Designing a minibinder against restriction endonuclease subunit S

The target is restriction endonuclease subunit S from Pseudomonadota, possibly one domain of it: MNKADESISGSLACVRYGEIYTQHNDYIKAFHSWISRDVAATATRLKQGDILFAGSGETKEEIGKCIAFVDDVEAYAGGDIVILRSKDADPLFLGYYLNTVSINRQKASRGQGDAVVHISAASLADIQCAFPPVAEQTAIAAILSDLDAEIATLEDKLAKARCLKQGMMQELLTGRIRLV

The starting binder is: SNFDYDIMLEPLYKTVRRLNRQMKIIERFDEGDDDDSDVEETEEFQEEFKEFYKEHKEKFFKTIKKVKGN

Computed backbone of the complex, before any changes:
Amino acid sequence: MNKADESISGSLACVRYGEIYTQHNDYIKAFHSWISRDVAATATRLKQGDILFAGSGETKEEIGKCIAFVDDVEAYAGGDIVILRSKDADPLFLGYYLNTVSINRQKASRGQGDAVVHISAASLADIQCAFPPVAEQTAIAAILSDLDAEIATLEDKLAKARCLKQGMMQELLTGRIRLV
Amino acid sequence: SNFDYDIMLEPLYKTVRRLNRQMKIIERFDEGDDDDSDVEETEEFQEEFKEFYKEHKEKFFKTIKKVKGN
């Protein structure tokens, strides 16, 4: 599957490896690409709990960024995505854990190439991990996902405050309004 | 287990650092400076962000301790 196979008006959700870098962090919250049923017939169908690693990238520092697919919806993976299907770990926890600095350092050491960096499933399988018990994984993931929602609200407030100050400064420069 | 729970707080720390920068940008507008291209992230956080980090870090470890006790 390539970019030419995707359509804005397609009905089936998909993830491209480039979107892992530009649109997602830790787990999939919303989809940004859609494909037709015909294209989906040759694409990899995602399963709830899948971890998607970008198998191609521009630098060794970012190679293998990953996200968890935690929703129960029909969705597909594009090319150059390595999929981890684990039944022994909490998928949302894995989405946060596998993007930590220590794990990313191991991914970087296994990236190959100059202009386009690649990382294989075999190389990703060699990454050394240490997991807490599953109950702790689930609790950690819940805390972090709740924090993400709180942070998103705070970031929205700060962005609005910044826009208001920019608008007020612009009005002051034109002489239309006085600060109160 | 020997799991280093602190590594899971990396996203929280990065977020606090980013929010602190956003606040500095807003403060520069109050001082008449509208160029944010050279505002960098710093680890000298304003008190509000220090308390935000401390509060959520404490909640994180309190929850982990409770789960371990079960």

All structures and outcomes here come from computed predictions, and no affinity has been measured.

The first round swaps E10->N. Next to the starting design, this variant is predicted to bind better. In the binder's first helix, E10 rests against target V101 and hydrogen-bonds to its backbone, whereas N10 has no consistent partner. Binder V16 meanwhile picks up target L147. Removing a charge beside a nonpolar residue may help, but the contacts do not clearly explain the gain. The variant becomes the working design.

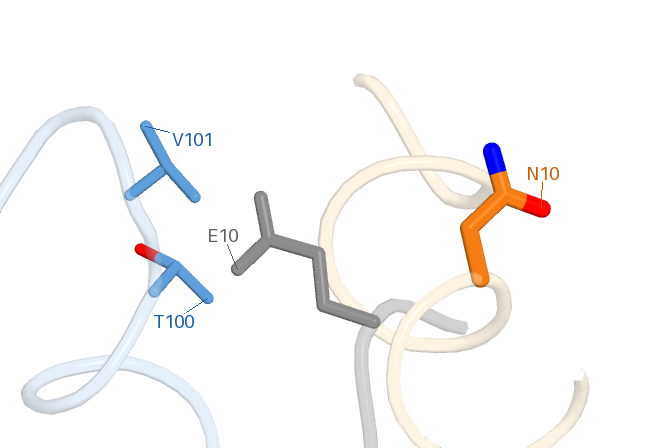
E10->N near target T100 and V101, with the old side chain gray, the new one orange and target residues blue. These views use one predicted model apiece and draw its polar contacts as dashes; a bond that most other predictions lack is treated as absent in the text.

Round 2 pairs H56->Q with T63->I, both in the second helix. The binder is likely much tighter than the working design. H56 leans on target L147, which Q56 only grazes. I63 keeps the threonine's contact with target I143, plausibly a better match because a hydroxyl gives way to hydrocarbon. The binder also resettles: its F3, Y5 and I7 gain target F131, E136 and Y97, respectively, while its F3, M8 and L12 leave target I140, L144 and L147. Neither swap can take the credit alone, and both carry forward.

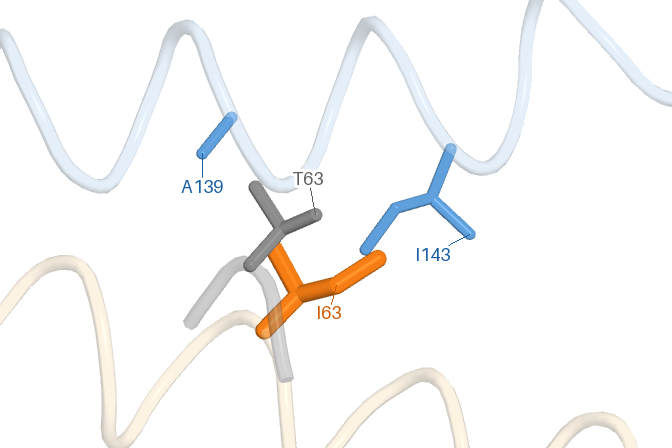
T63->I beside target A139 and I143.

If the binder next takes on T15->L and R18->Y in the first helix, its predicted engagement is severely impaired. T15 sits against target L147, and R18 forms a salt bridge with target D148 while lying on I151. The variant cannot be placed reliably, so its contacts are unknown. Tyrosine lacks the charge for that bridge, though either swap could be responsible. Both are dropped.

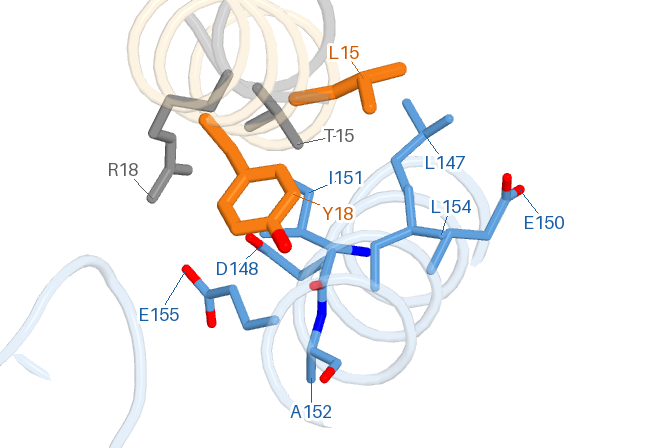
T15->L and R18->Y overlaid on the earlier pose, near target L147, D148 and I151.

For R18->M in round 4, the prediction is much weaker binding, again without a dependable pose. Methionine could mimic the arginine's nonpolar stem against target I151, but cannot pair with D148. This suggests that the charged tip matters, and R18 stays.

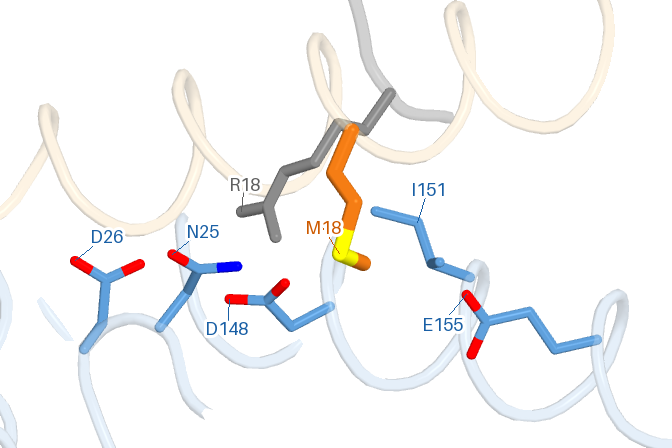
R18->M overlaid on the earlier pose, near target D148, I151 and E155.

Round 5 tries M8->L. Compared with the working design, it is expected to bind far worse. In the first helix, M8 nestles among target F93, Y96, Y97 and I140, and the leucine variant finds no convincing placement. Both side chains are hydrophobic, so shape is the likely issue: flexible, unbranched methionine may fit among the rings where leucine cannot. M8 is kept.

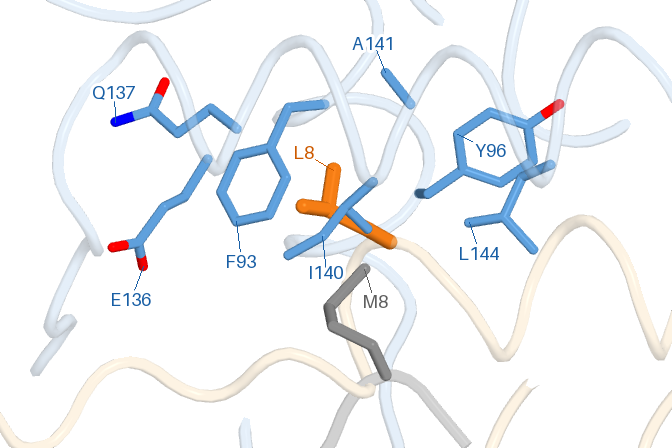
M8->L overlaid on the earlier pose, near target F93, Y96 and I140.

With L12->F in round 6, the binder is likely much looser. L12, in the first helix, touches target L144, and the larger ring also reaches Y96 and L147. The binder shifts, however, bringing its M8 onto target L144 while its F3, Y5 and I7 lose packing against target F131, E136 and Y97. Local bulk seems to come at the expense of the N-terminal fit, and the swap is set aside.

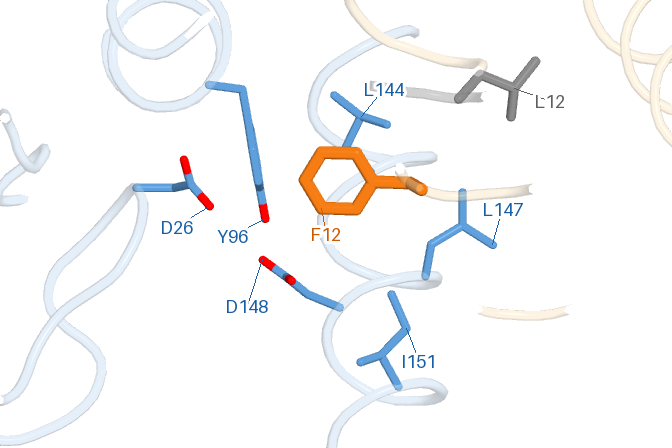
L12->F near target Y96, L144 and L147, with the old binder overlaid on the new pose.

Should the binder take on I64->F in round 7, its modelled engagement falls sharply. I64, in the second helix, lies against target I140, but F64 meets E136 instead, trading a hydrophobic partner for a charged one. The pose moves, and binder F3 and I7 again lose target F131 and Y97. The ring is probably too large for this spot, so I64 remains.

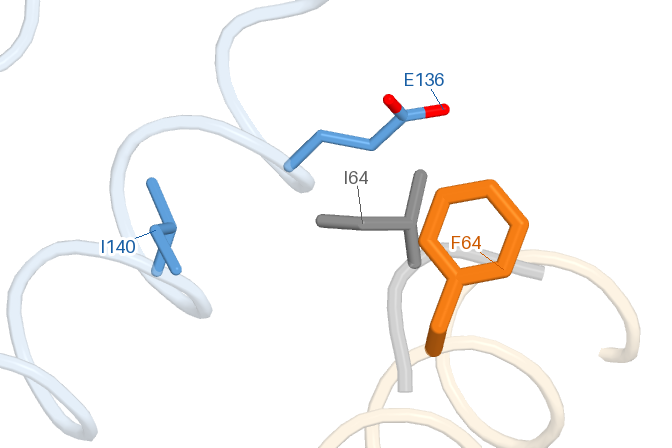
I64->F beside target E136 and I140.

Round 8 tests L19->H, and predicted binding is about unchanged. This first-helix leucine contacts target E150 and I151. Histidine keeps both, adds L147 and hydrogen-bonds to E150. A site with mixed polar and nonpolar neighbors appears to accept either side chain, but the added contacts bring no clear benefit, and the working design keeps L19.

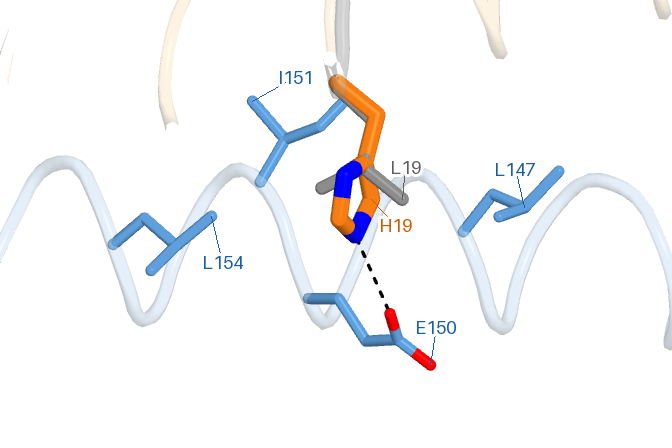
L19->H among target L147, E150, I151 and L154.

Round 9 combines L12->M and F29->Y. Beside the working design, the variant is predicted to bind far worse. M12 extends beyond target L144 to Y96, L147, D148 and I151. Farther along the first helix, F29 covers target L158, A161, R162 and K165, while Y29 holds no lasting contact. The pose shifts and binder F3 loses target F131. Lost packing at position 29 is a plausible cause, but so is the longer side chain at 12. Neither swap is kept.

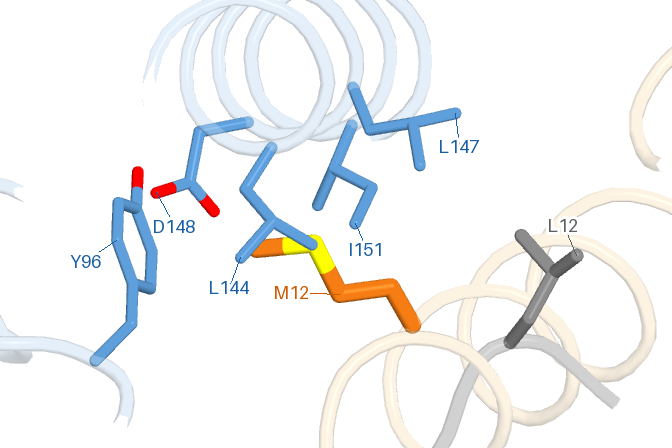
L12->M near target Y96, L144, L147, D148 and I151, with the old binder overlaid on the new pose.

Round 10 brings V16->Y and F60->Y, giving a binder that is likely much looser. V16 in the first helix only brushes target L147, whereas Y16 contacts L147, I151 and L154 and hydrogen-bonds to E150. F60 in the second helix rests on target I140 and I143; Y60 gives up I143 and hydrogen-bonds to E136. In the altered pose, binder Y5 loses its own bond to target E136, and binder F3 leaves target A130 and F131. The new bonds apparently fail to compensate, and both swaps are discarded.

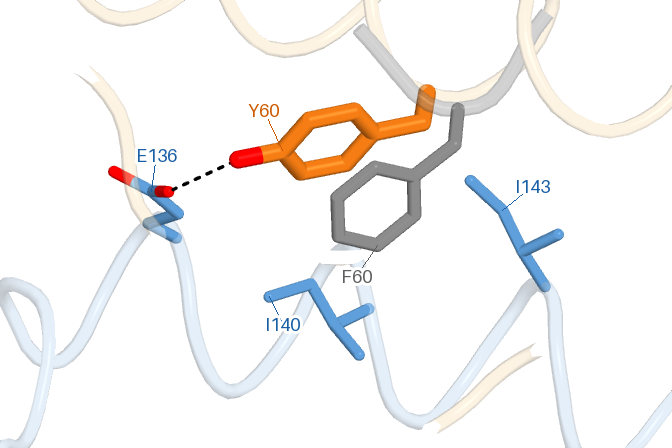
F60->Y near target E136, I140 and I143.

If the binder takes on F60->Y alone in round 11, its engagement is expected to be greatly impaired. No trustworthy pose emerges. The only addition is a hydroxyl, which may be too polar or too bulky beside target I140 and I143. This swap could account for the previous round's loss, leaving the effect of V16->Y open. F60 stays.

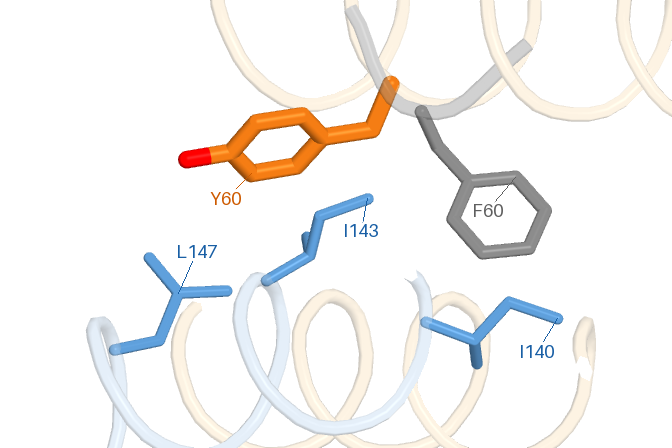
F60->Y overlaid on the earlier pose, near target I140, I143 and L147.

For S1->Y with F3->W in round 12, the computed result is much poorer binding. In the N-terminal loop, S1 skims target F131, P132 and P133, and Y1 gains a hydrogen bond to the F131 backbone. F3 contacts target F93, Y97, A130, F131 and P132, and W3 keeps all but F131. The binder shifts, and its Y5 and I7 lose packing on target E136 and Y97. The larger rings may crowd this end, though their effects cannot be separated. Neither is retained.

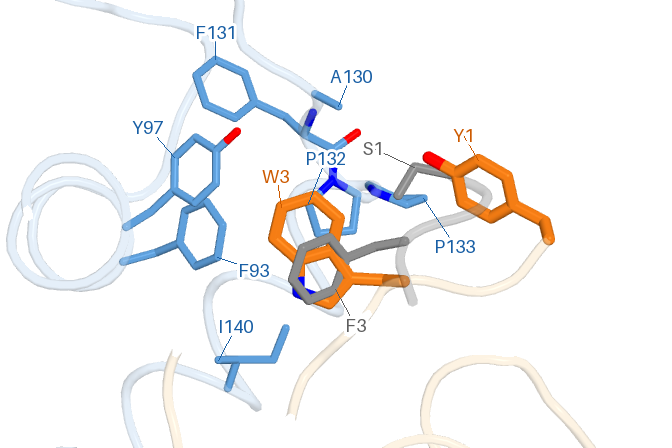
S1->Y and F3->W near target F93, Y97, F131 and P132, with the old binder overlaid on the new pose.

Round 13 makes F3->L and I26->Y. Relative to the working design, predicted binding is far worse, and the pose is unresolved. Leucine may underfill the aromatic and proline surface that F3 occupies. Tyrosine may be too large where I26, in the first helix, meets target L154 and L158. Either could be the cause, and both are dropped.

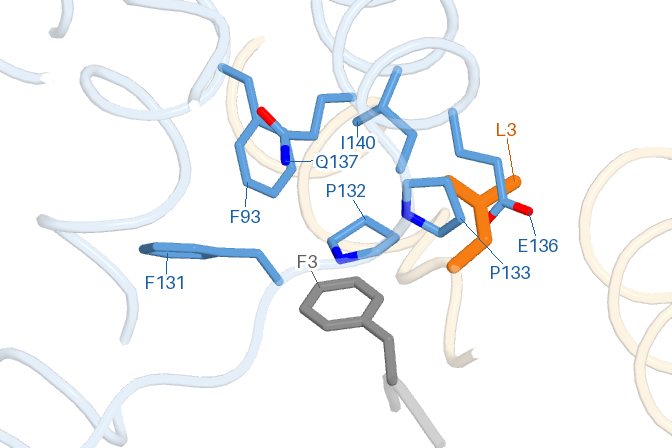
F3->L overlaid on the earlier pose, near target F93, F131 and P132.

With Y5->V and R18->V in round 14, the binder is likely far looser. Y5, early in the first helix, hydrogen-bonds to target E136 and lies against it and I140. Valine can supply neither that bond nor the salt bridge from R18 to target D148. With no credible pose and both changed at once, the cost of losing Y5 is unknown. The working design stands.

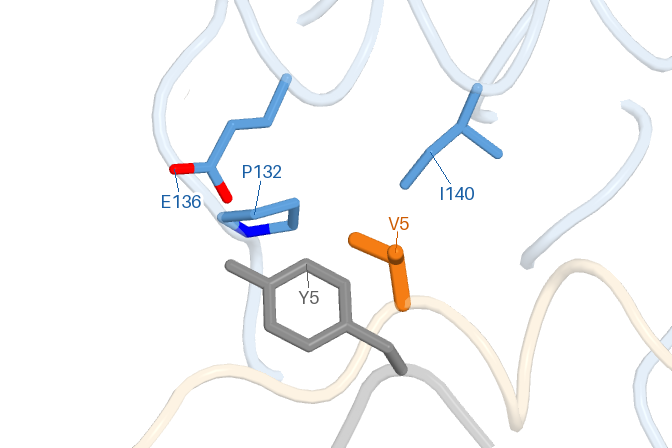
Y5->V overlaid on the earlier pose, near target P132, E136 and I140.

Given R18->Y by itself in round 15, the binder's predicted engagement is badly impaired, and its placement is uncertain. This swap is enough to explain round 3, so T15->L remains unjudged. Every replacement tried for R18 is uncharged and appears in a much weaker prediction, which points to the bridge with target D148. R18 is retained.

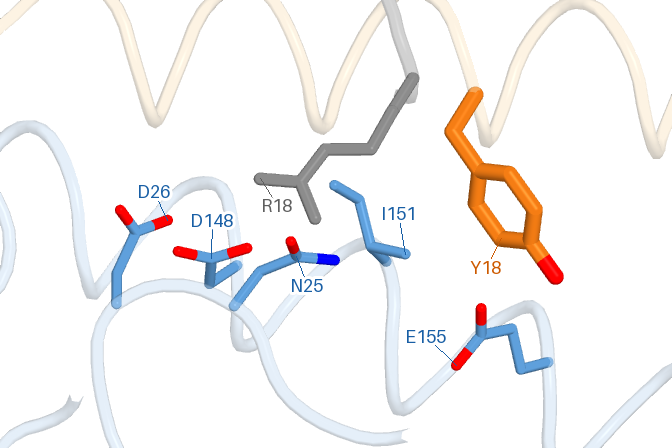
R18->Y overlaid on the earlier pose, near target D148, I151 and E155.

The prediction for F60->M in round 16 is much weaker binding. M60 holds target I143 but loses I140. As the binder moves, its F3 slides onto target I140 and off A130 and F131. Taken with F60->Y, this suggests that the site prefers a broad, wholly nonpolar ring, and F60 is kept.

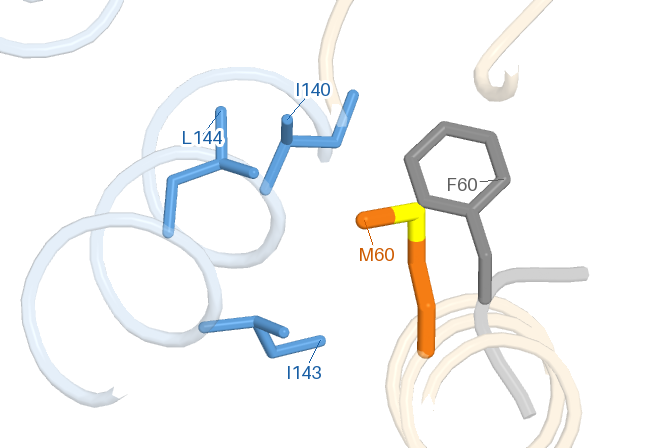
F60->M beside target I140, I143 and L144.

Round 17 joins I26->L and D36->S. Against the working design, the variant is expected to bind far worse, and no reliable pose is found. Leucine changes the branching that I26 presents to target L154 and L158, while serine removes the charge with which D36, in a loop, pairs with target R162. The salt bridge is a reasonable suspect, but neither swap is isolated, and neither is adopted.

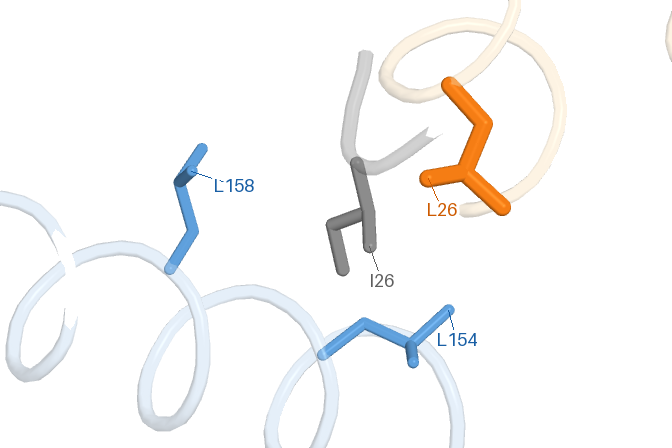
I26->L overlaid on the earlier pose, near target L154 and L158.

The best design carries E10->N, H56->Q and T63->I. It has a confidently modelled interface and is predicted to bind far better than the start: SNFDYDIMLNPLYKTVRRLNRQMKIIERFDEGDDDDSDVEETEEFQEEFKEFYKEQKEKFFKIIKKVKGN

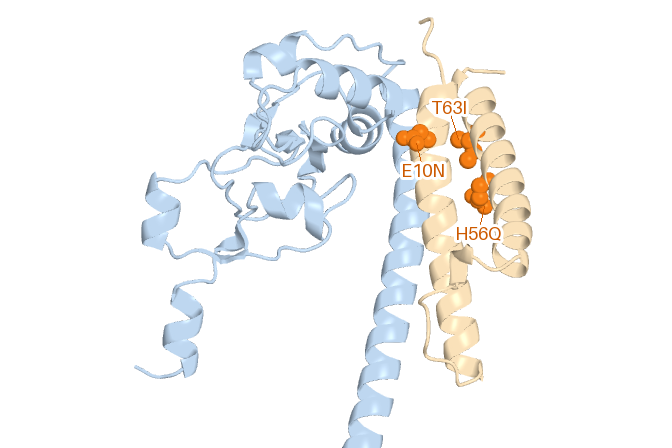
The final complex, with the target pale blue, the binder pale orange and side chains that differ from the start as orange spheres.

The predictions favor a binder that covers the target's aromatic patch and follows its long helix with closely fitted side chains. Single swaps give the firmest support to flexible M8 among target F93, Y96 and Y97, moderately sized L12 on target L144, positively charged R18 at target D148, and nonpolar F60 and I64 around target I140 and I143. Position 19 accepts leucine or histidine. The favored design also has neutral N10 by target V101, and Q56 together with I63, the latter on target I143. Contacts and paired swaps argue more tentatively for aromatic F3 by target F131, hydrogen-bonding Y5 at target E136, hydrophobic I26 and F29 around target L158, and acidic D36 at target R162.

The predictions disfavor removing the charge at 18, adding a hydroxyl or losing the ring at 60, branching at 8, and phenylalanine at 12 or 64. Extra local contacts are a poor guide: in every weaker variant with a usable pose, binder position 3 loses target F131 while binder M8 gains target L144, reversing part of the shift in round 2. That pattern may be a symptom rather than a cause, but the models favor swaps that leave the N-terminal fit intact.